# Fitting a minibinder to the strands of a dockerin protein

The target is a dockerin domain-containing protein from Clostridiales bacterium 43-6, possibly just one domain of it. The site consists mainly of two beta strands and nearby loops, offering exposed backbone for hydrogen bonding and a mix of hydrophobic and charged side chains.

Target sequence: MGTGCVIKIKQNGSPKEQYTVIVYGDVDGDGTISVLDLISIKRHLLKQTLLTGNSYISANVDREANGSVNVIDLLKVKKHLLKMIQIRQN

Starting 90-residue minibinder: QEIAELDGNFYLEFYNPTKEPIIERLRIERRGGERRVTIVSASRARRAEKEYERIARERGRRRVDVFPVEVIKNGKLLHRGRLVVVEREQ

Here is the predicted structure of the unmutated complex.
Amino acid sequence: MGTGCVIKIKQNGSPKEQYTVIVYGDVDGDGTISVLDLISIKRHLLKQTLLTGNSYISANVDREANGSVNVIDLLKVKKHLLKMIQIRQN
Amino acid sequence: QEIAELDGNFYLEFYNPTKEPIIERLRIERRGGERRVTIVSASRARRAEKEYERIARERGRRRVDVFPVEVIKNGKLLHRGRLVVVEREQ
Repeated sequence: MGTGCVIKIKQNGSPKEQYTVIVYGDVDGDGTISVLDLISIKRHLLKQTLLTGNSYISANVDREANGSVNVIDLLKVKKHLLKMIQIRQN
Repeated sequence: QEIAELDGNFYLEFYNPTKEPIIERLRIERRGGERRVTIVSASRARRAEKEYERIARERGRRRVDVFPVEVIKNGKLLHRGRLVVVEREQ
């Protein structure tokens, strides 16, 4: 289960609420943080393919209050892939 | 009231053909009126069930609430399961 999945909560057999899943660093939504996610952030920063919606939220792994997807997010994903850090999900 | 108003850890249990549930620990938060779910960790089977019971006892509850759920991606059903909500860990 990865970024972009929708969890539909049912009550009495009917939909009641839904939530969108965000896995920080899992930009393509396959449930893992991989080199493909690093490439997606890089393409965003180079303005080649801009991230939007849930993919953008997921790419903002630094999560500063007013933060945007920037080079720090790219670095954190790279460090995660090198096993230097784990991207926090909380 | 709403699940999104609970701050803490939530467990999503998937029904799968192996008869062992896949348990994902979720954080639900509301940001700017949007509901988001972050996957914090994943675990399997019997240990995760004991974790439910331990958390419930520590909070003075056996279990908080159990909701049937569907997990959807790209308009397609991926899994059915249940969302087990426990009170926030301190």

In the starting model, binder strand 3 pairs with the backbone of target T20 and I22, while binder strand 4 runs along target V6 to K10. Every mutation below is made in the binder, on the best design so far. The structures, and every judgment of whether binding rises, falls or holds, come from computation rather than measurement.

## The two paired strands

Would E2D, T38I, R44E and K73R strengthen the binder's grip on the target?

Prediction: yes, they strengthen it, and all four are carried forward. Like the lysine before it, R73 touches target C5 and hydrogen-bonds to the backbone of target G29, but it also reaches the backbone of target T3. Arginine's broad tip suits a loop rich in backbone oxygens.

Binder position 38 leaves target Y24 and Q89 to rest on target Y19 and pair with T20 and I22, suggesting that strand 3 has slid. D2 stays near the like-charged target E17, and position 44 has no lasting contact either way. No single mutation can take the credit.

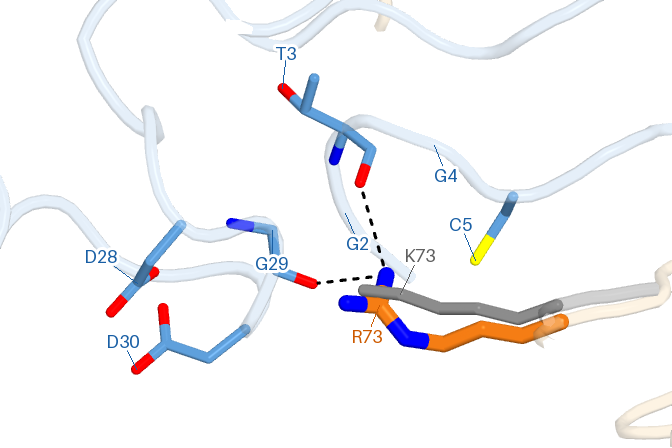
K73R beside target T3, C5, D28 and G29, with the old side chain gray, the new one orange and target residues blue. Dashes in these pictures mark polar contacts in a single prediction; a bond that most other predictions lack is treated as absent in the text.

Can A42V, P68V, I72Q and R73I be regarded as beneficial for engaging the target?

Prediction: no, they are severely detrimental, and the binder cannot be placed with confidence. Isoleucine cannot replace R73's side-chain hydrogen bonds, and glutamine puts a polar group where I72 lies against target K8. Either could contribute, as could changing P68, which pairs with target K10, or A42, which grazes target V23 and Q89.

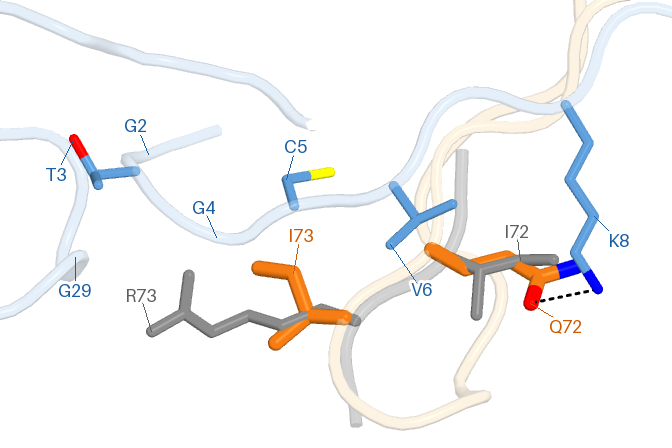
R73I and I72Q near target C5, V6, K8 and G29.

If I3L and V37A went into the binder, would the complex be more or less stable?

Prediction: more stable, and both are kept. L3 retains the contact with target I9 and adds target E17. Position 37 gives up side-chain packing on target I22 and instead pairs with the backbone of T20 and I22, as it did at the start. A small side chain may help the strands settle together, though the two mutations are not separated. Binder R27 also reaches target Q89 and N90, at the price of approaching the positive target R63.

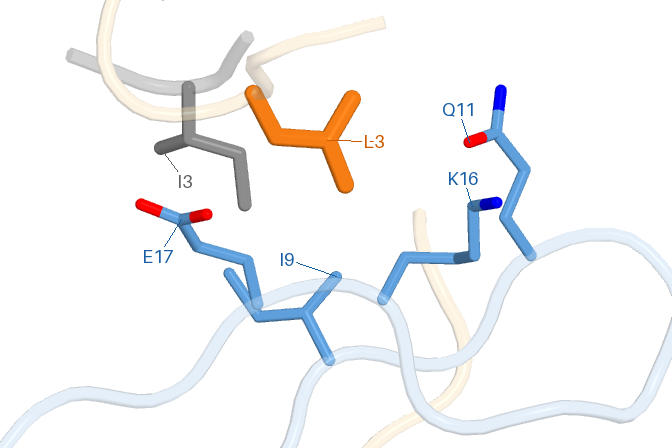
I3L near target I9, Q11, K16 and E17, with the old binder laid onto the new pose.

## Around the target's Y19 and I22

Does R35D undermine what the best design so far does well?

Prediction: yes, badly. Binder R35 lies against target Y19 and makes a backbone hydrogen bond to target T20. Aspartate still touches the ring, but the backbone bond disappears. Its short, charged side chain is a poor strand former, which may loosen this end of the pairing.

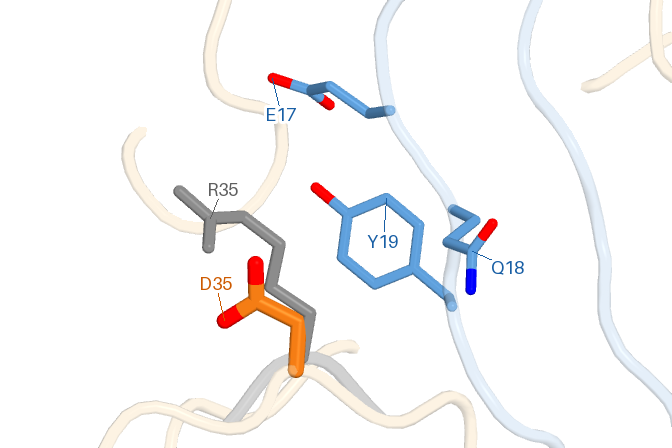
R35D beside target E17, Q18 and Y19.

Would the binder bind better or worse after D2V, E24P, I39F and E70Q?

Prediction: much worse, with no reliable arrangement of the two proteins. Removing D2's charge near target E17 looks helpful on paper. However, glutamine cannot keep E70's salt bridge to target K10, and phenylalanine may crowd the space I39 fills among target M1, V21 and V23. Proline at position 24, which hardly meets the target, could disrupt the binder's own strand 2.

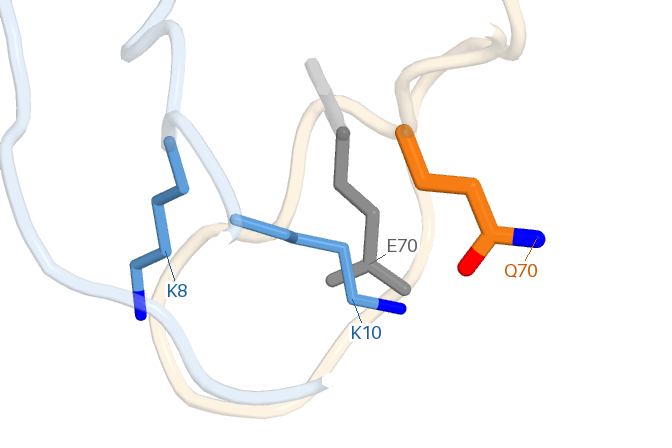
E70Q near target K8 and K10, with the variant laid onto the earlier design's pose.

True or false: compared with the best design so far, I38A changes binding very little.

Prediction: false; binding deteriorates sharply, and no convincing complex emerges. By this stage binder I38 nestles against target I22, Y24 and Q89. Alanine is probably too small to cover that largely hydrophobic patch. Neighbors in a strand point opposite ways, so a residue that works at 37 need not work at 38.

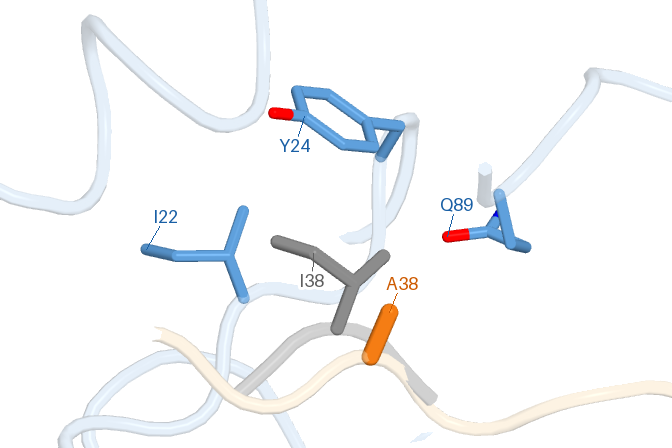
I38A facing target I22, Y24 and Q89.

Would L3I, N16L and R35I tighten the binder's hold?

Prediction: no, they weaken it greatly. I3 keeps target I9 but trades target E17 for Y19, and position 16 has no regular contact before or after. I35 touches target Y19 yet loses the backbone bond to T20, just as aspartate does. Isoleucine favors strands, so strand preference alone seems insufficient; arginine's length or charge may matter.

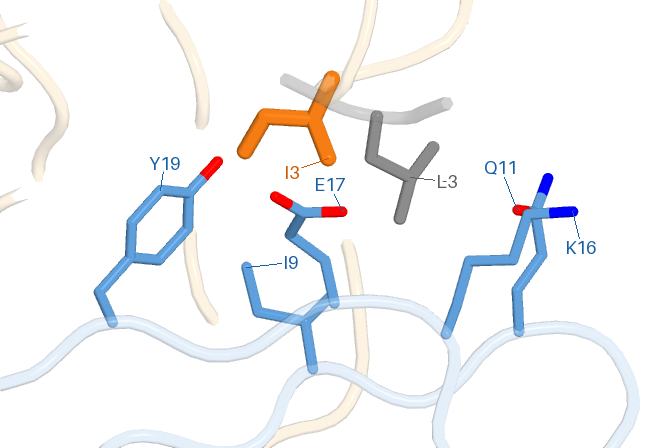
L3I among target I9, K16, E17 and Y19.

Can I38M, P68K and R73Q be considered good for engaging the target?

Prediction: no, they are highly detrimental. Methionine only brushes the target patch that I38 covers, suggesting that shape matters as well as hydrophobicity. Q73 keeps its hydrogen bond to target G29 but loses R73's bonds to T3 and D28. K68 preserves the backbone pairing with target K10, while binder R27 loses its bond to target Q89.

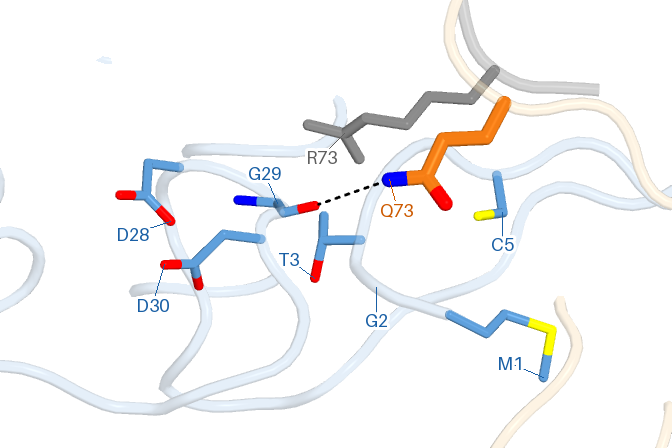
R73Q near target T3, C5, D28 and G29.

## Strand 2 and its neighbors

With E29N in the binder, would the complex be more or less stable?

Prediction: less stable. Neither residue at binder position 29 touches the target consistently, so direct contacts don't explain the result. Nearby R27 loses its hydrogen bond to the backbone of target Q89, hinting at an indirect effect.

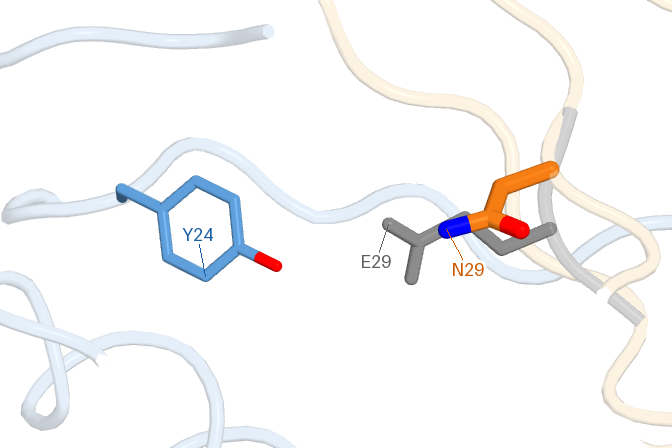
E29N near target Y24.

Do R30Y, R35L, F67L and P68E undercut the best design so far?

Prediction: yes, severely. L35 stays on target Y19 but, like the other replacements for arginine, loses the backbone bond to T20. Binder I39 also loses its pairing with target I22, and binder L12 leaves target M1. L67 adds target Q11 to its contact with I9, E68 adds packing on target K10, and position 30 stays clear of the target. The gains along strand 4 apparently cannot offset a fraying strand 3.

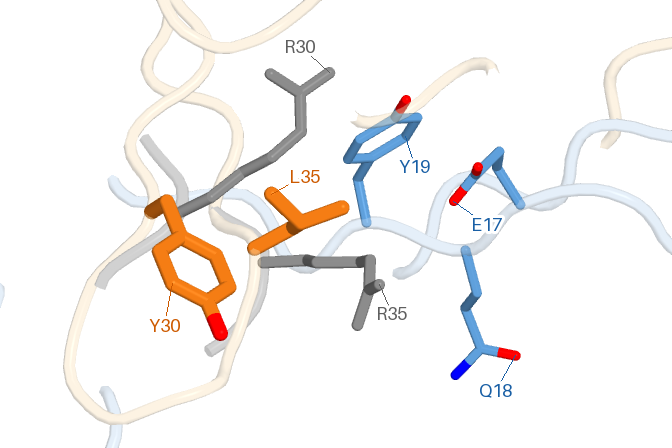
R35L and R30Y shown with target E17, Q18 and Y19.

Would the binder fare better or worse with A37E, E70D, I72E and L78W?

Prediction: far worse, despite some attractive contacts. D70 keeps the salt bridge to target K10, though not the packing. E72 adds a salt bridge to target K8, and W78 settles on target M1 and C5 where leucine only grazed C5.

E37, however, lies against target I22 and I57 without alanine's backbone bonds, and binder R35 loses its bond to target T20. The disrupted pairing is a plausible cause.

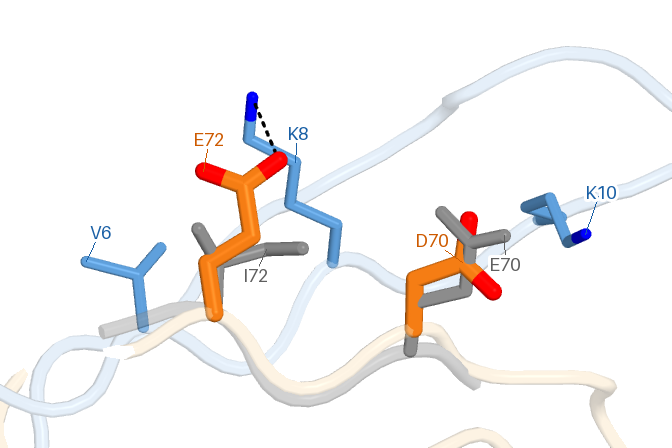
E70D and I72E alongside target V6, K8 and K10.

True or false: D2R, R36E and A37R make little difference to binding.

Prediction: false; binding falls steeply, and the binder's position becomes uncertain. R2 could in principle attract target E17. But R36E shortens a side chain that rests on target I57 and reverses its charge, while A37R puts a bulky, charged group in the middle of the strand pairing. Their separate effects are unknown.

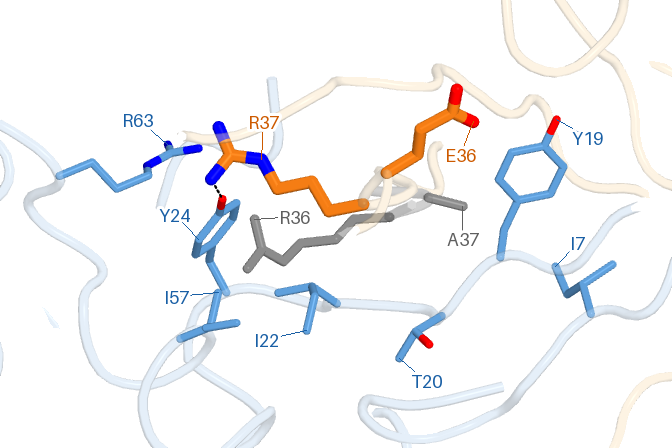
A37R and R36E near target Y19, T20, I22 and I57.

Would A37M and R73L give the binder a stronger grip?

Prediction: no, the grip weakens. M37 keeps the backbone pairing and adds packing on target I7 and Y19, and binder E29 gains a hydrogen bond to target Y24. L73 still touches target C5 but loses the hydrogen bonds to T3, D28 and G29. That loss seems the likelier cause, so methionine at 37 is not ruled out.

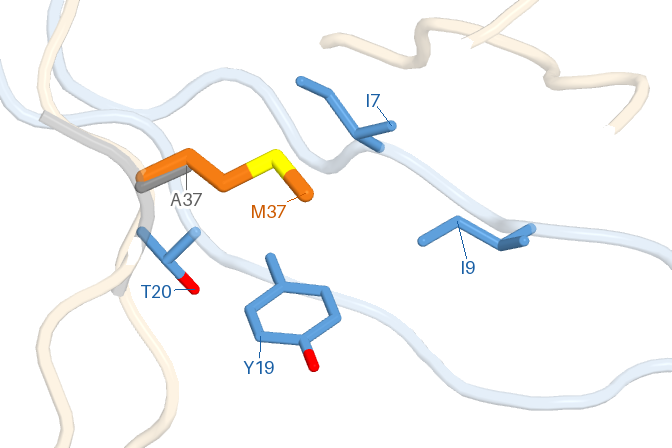
A37M near target I7, I9, Y19 and T20.

Can R27P be regarded as beneficial?

Prediction: no, it is very detrimental, leaving no dependable model of the complex. It removes a positive charge near target R63, but also the side chain that bonds to target Q89 and rests on N90. Proline lacks a backbone NH as well, so it may distort binder strand 2.

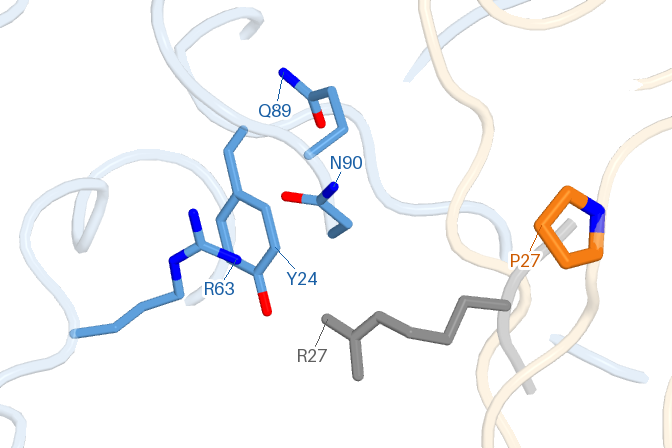
R27P near target R63, Q89 and N90, with the variant laid onto the earlier design's pose.

## The surfaces at Y19 and K8

If I28L went in, would the complex be more or less stable?

Prediction: more stable, and L28 is carried forward. Both residues lie against target Y19, but leucine branches farther from the backbone. The new contacts appear elsewhere: binder A4 packs against Y19, and binder L3 and F67 reach target K16. Leucine's shape may let the binder's N-terminal loop sit closer.

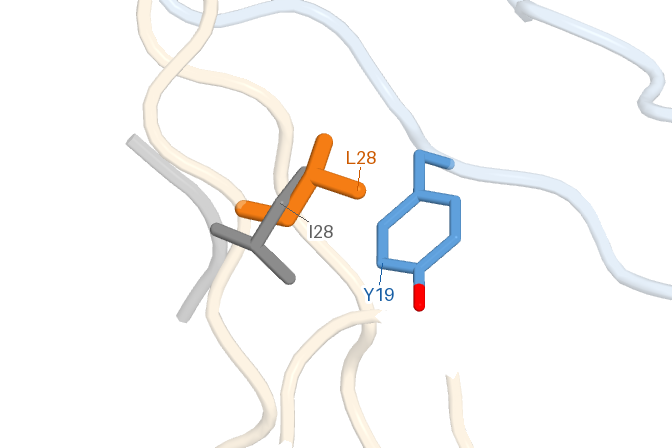
I28L against target Y19.

Do E53R, V71I and I72Y undermine what the best design so far achieves?

Prediction: no, they build on it, and all three are kept. Y72 preserves the backbone pairing with target V6 and the contact with K8, where an aromatic ring offers a broad surface for lysine's hydrocarbon stem. I71 keeps target M1 but leaves C5, and binder A42 now meets target Q89. Position 53, in the binder's helix, makes no sustained contact in either form. These modest changes don't reveal which mutation helps.

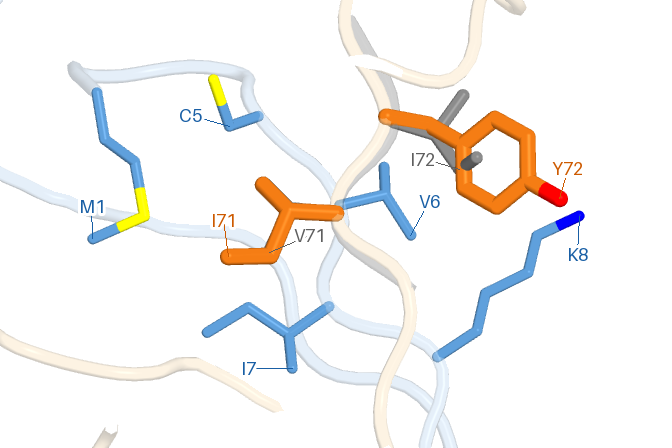
I72Y and V71I beside target M1, C5, V6 and K8.

Would binding be better or worse after L28V, R36H, I38V and R73T?

Prediction: worse. All four side chains shrink. V28 still meets target Y19, but H36 exchanges target I57 for T20, and V38 loses target I22 while keeping Y24 and Q89. T73 barely reaches target C5 and loses arginine's hydrogen bonds to D28 and G29. Several small losses may add up.

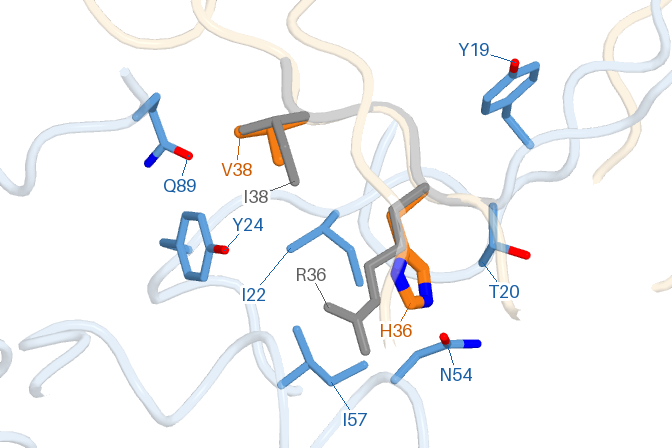
R36H and I38V near target T20, I22, Y24, I57 and Q89.

True or false: L28E leaves binding nearly unchanged.

Prediction: false; binding deteriorates greatly. Glutamate still touches target Y19 and even hydrogen-bonds to it. Yet binder A4 loses its own bond to Y19, and binder L3 loses its contact with target I9 and its bond to E17. New contacts from binder L12, E29 and V69 do not compensate. A charge in this hydrophobic spot probably displaces the N-terminal loop.

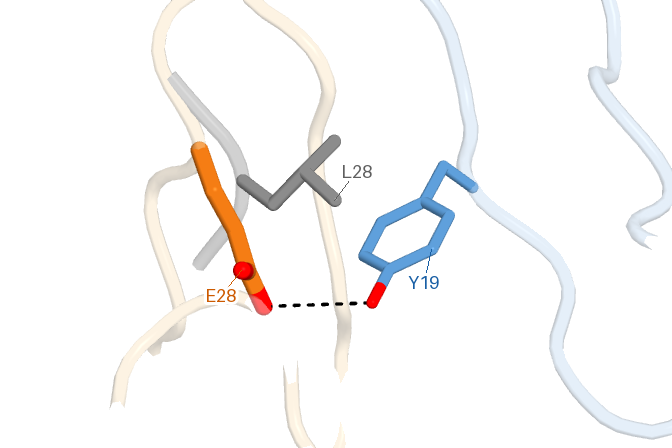
L28E against target Y19.

## The complex as a whole

The best design overall is the one made by adding E53R, V71I and I72Y. It also carries E2D, I3L, I28L, V37A, T38I, R44E and K73R. It is predicted to bind far better than the starting design, and its interface is modelled with confidence.

Final sequence: QDLAELDGNFYLEFYNPTKEPIIERLRLERRGGERRAIIVSASEARRAEKEYRRIARERGRRRVDVFPVEIYRNGKLLHRGRLVVVEREQ

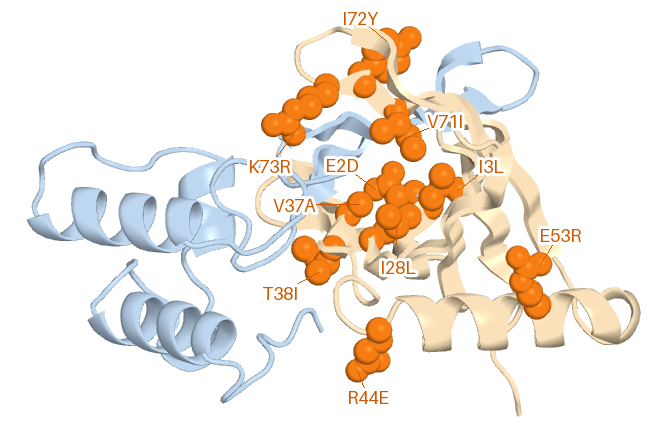
The whole final complex, with the target pale blue, the binder pale orange and side chains that differ from the start as orange spheres.

## What this target wants

The predictions favor a binder that pairs with both target strands: binder positions 35, 37 and 39 along target T20 and I22, and 68, 70 and 72 along target K10, K8 and V6.

Single mutations give the clearest guidance on side chains. They favor leucine at binder position 28 against target Y19, arginine at 35 beside the same ring, and isoleucine at 38 over target I22, Y24 and Q89. They also support keeping binder R27 and E29.

Combined mutations give more tentative support to binder L3 near target I9, a small residue at 37, hydrophobic I39 and I71 against target M1, E70 opposite target K10, and Y72 along target K8. Position 73 appears to need arginine's reach to the backbone around target G29, since every design replacing it is predicted to lose ground.

The predictions argue against negative charge at binder positions 28 and 35, proline at 27, trimming 38 to alanine and, less certainly, charged residues at 37. A new salt bridge or hydrogen bond seems a poor trade when it costs strand pairing or the packing around target Y19.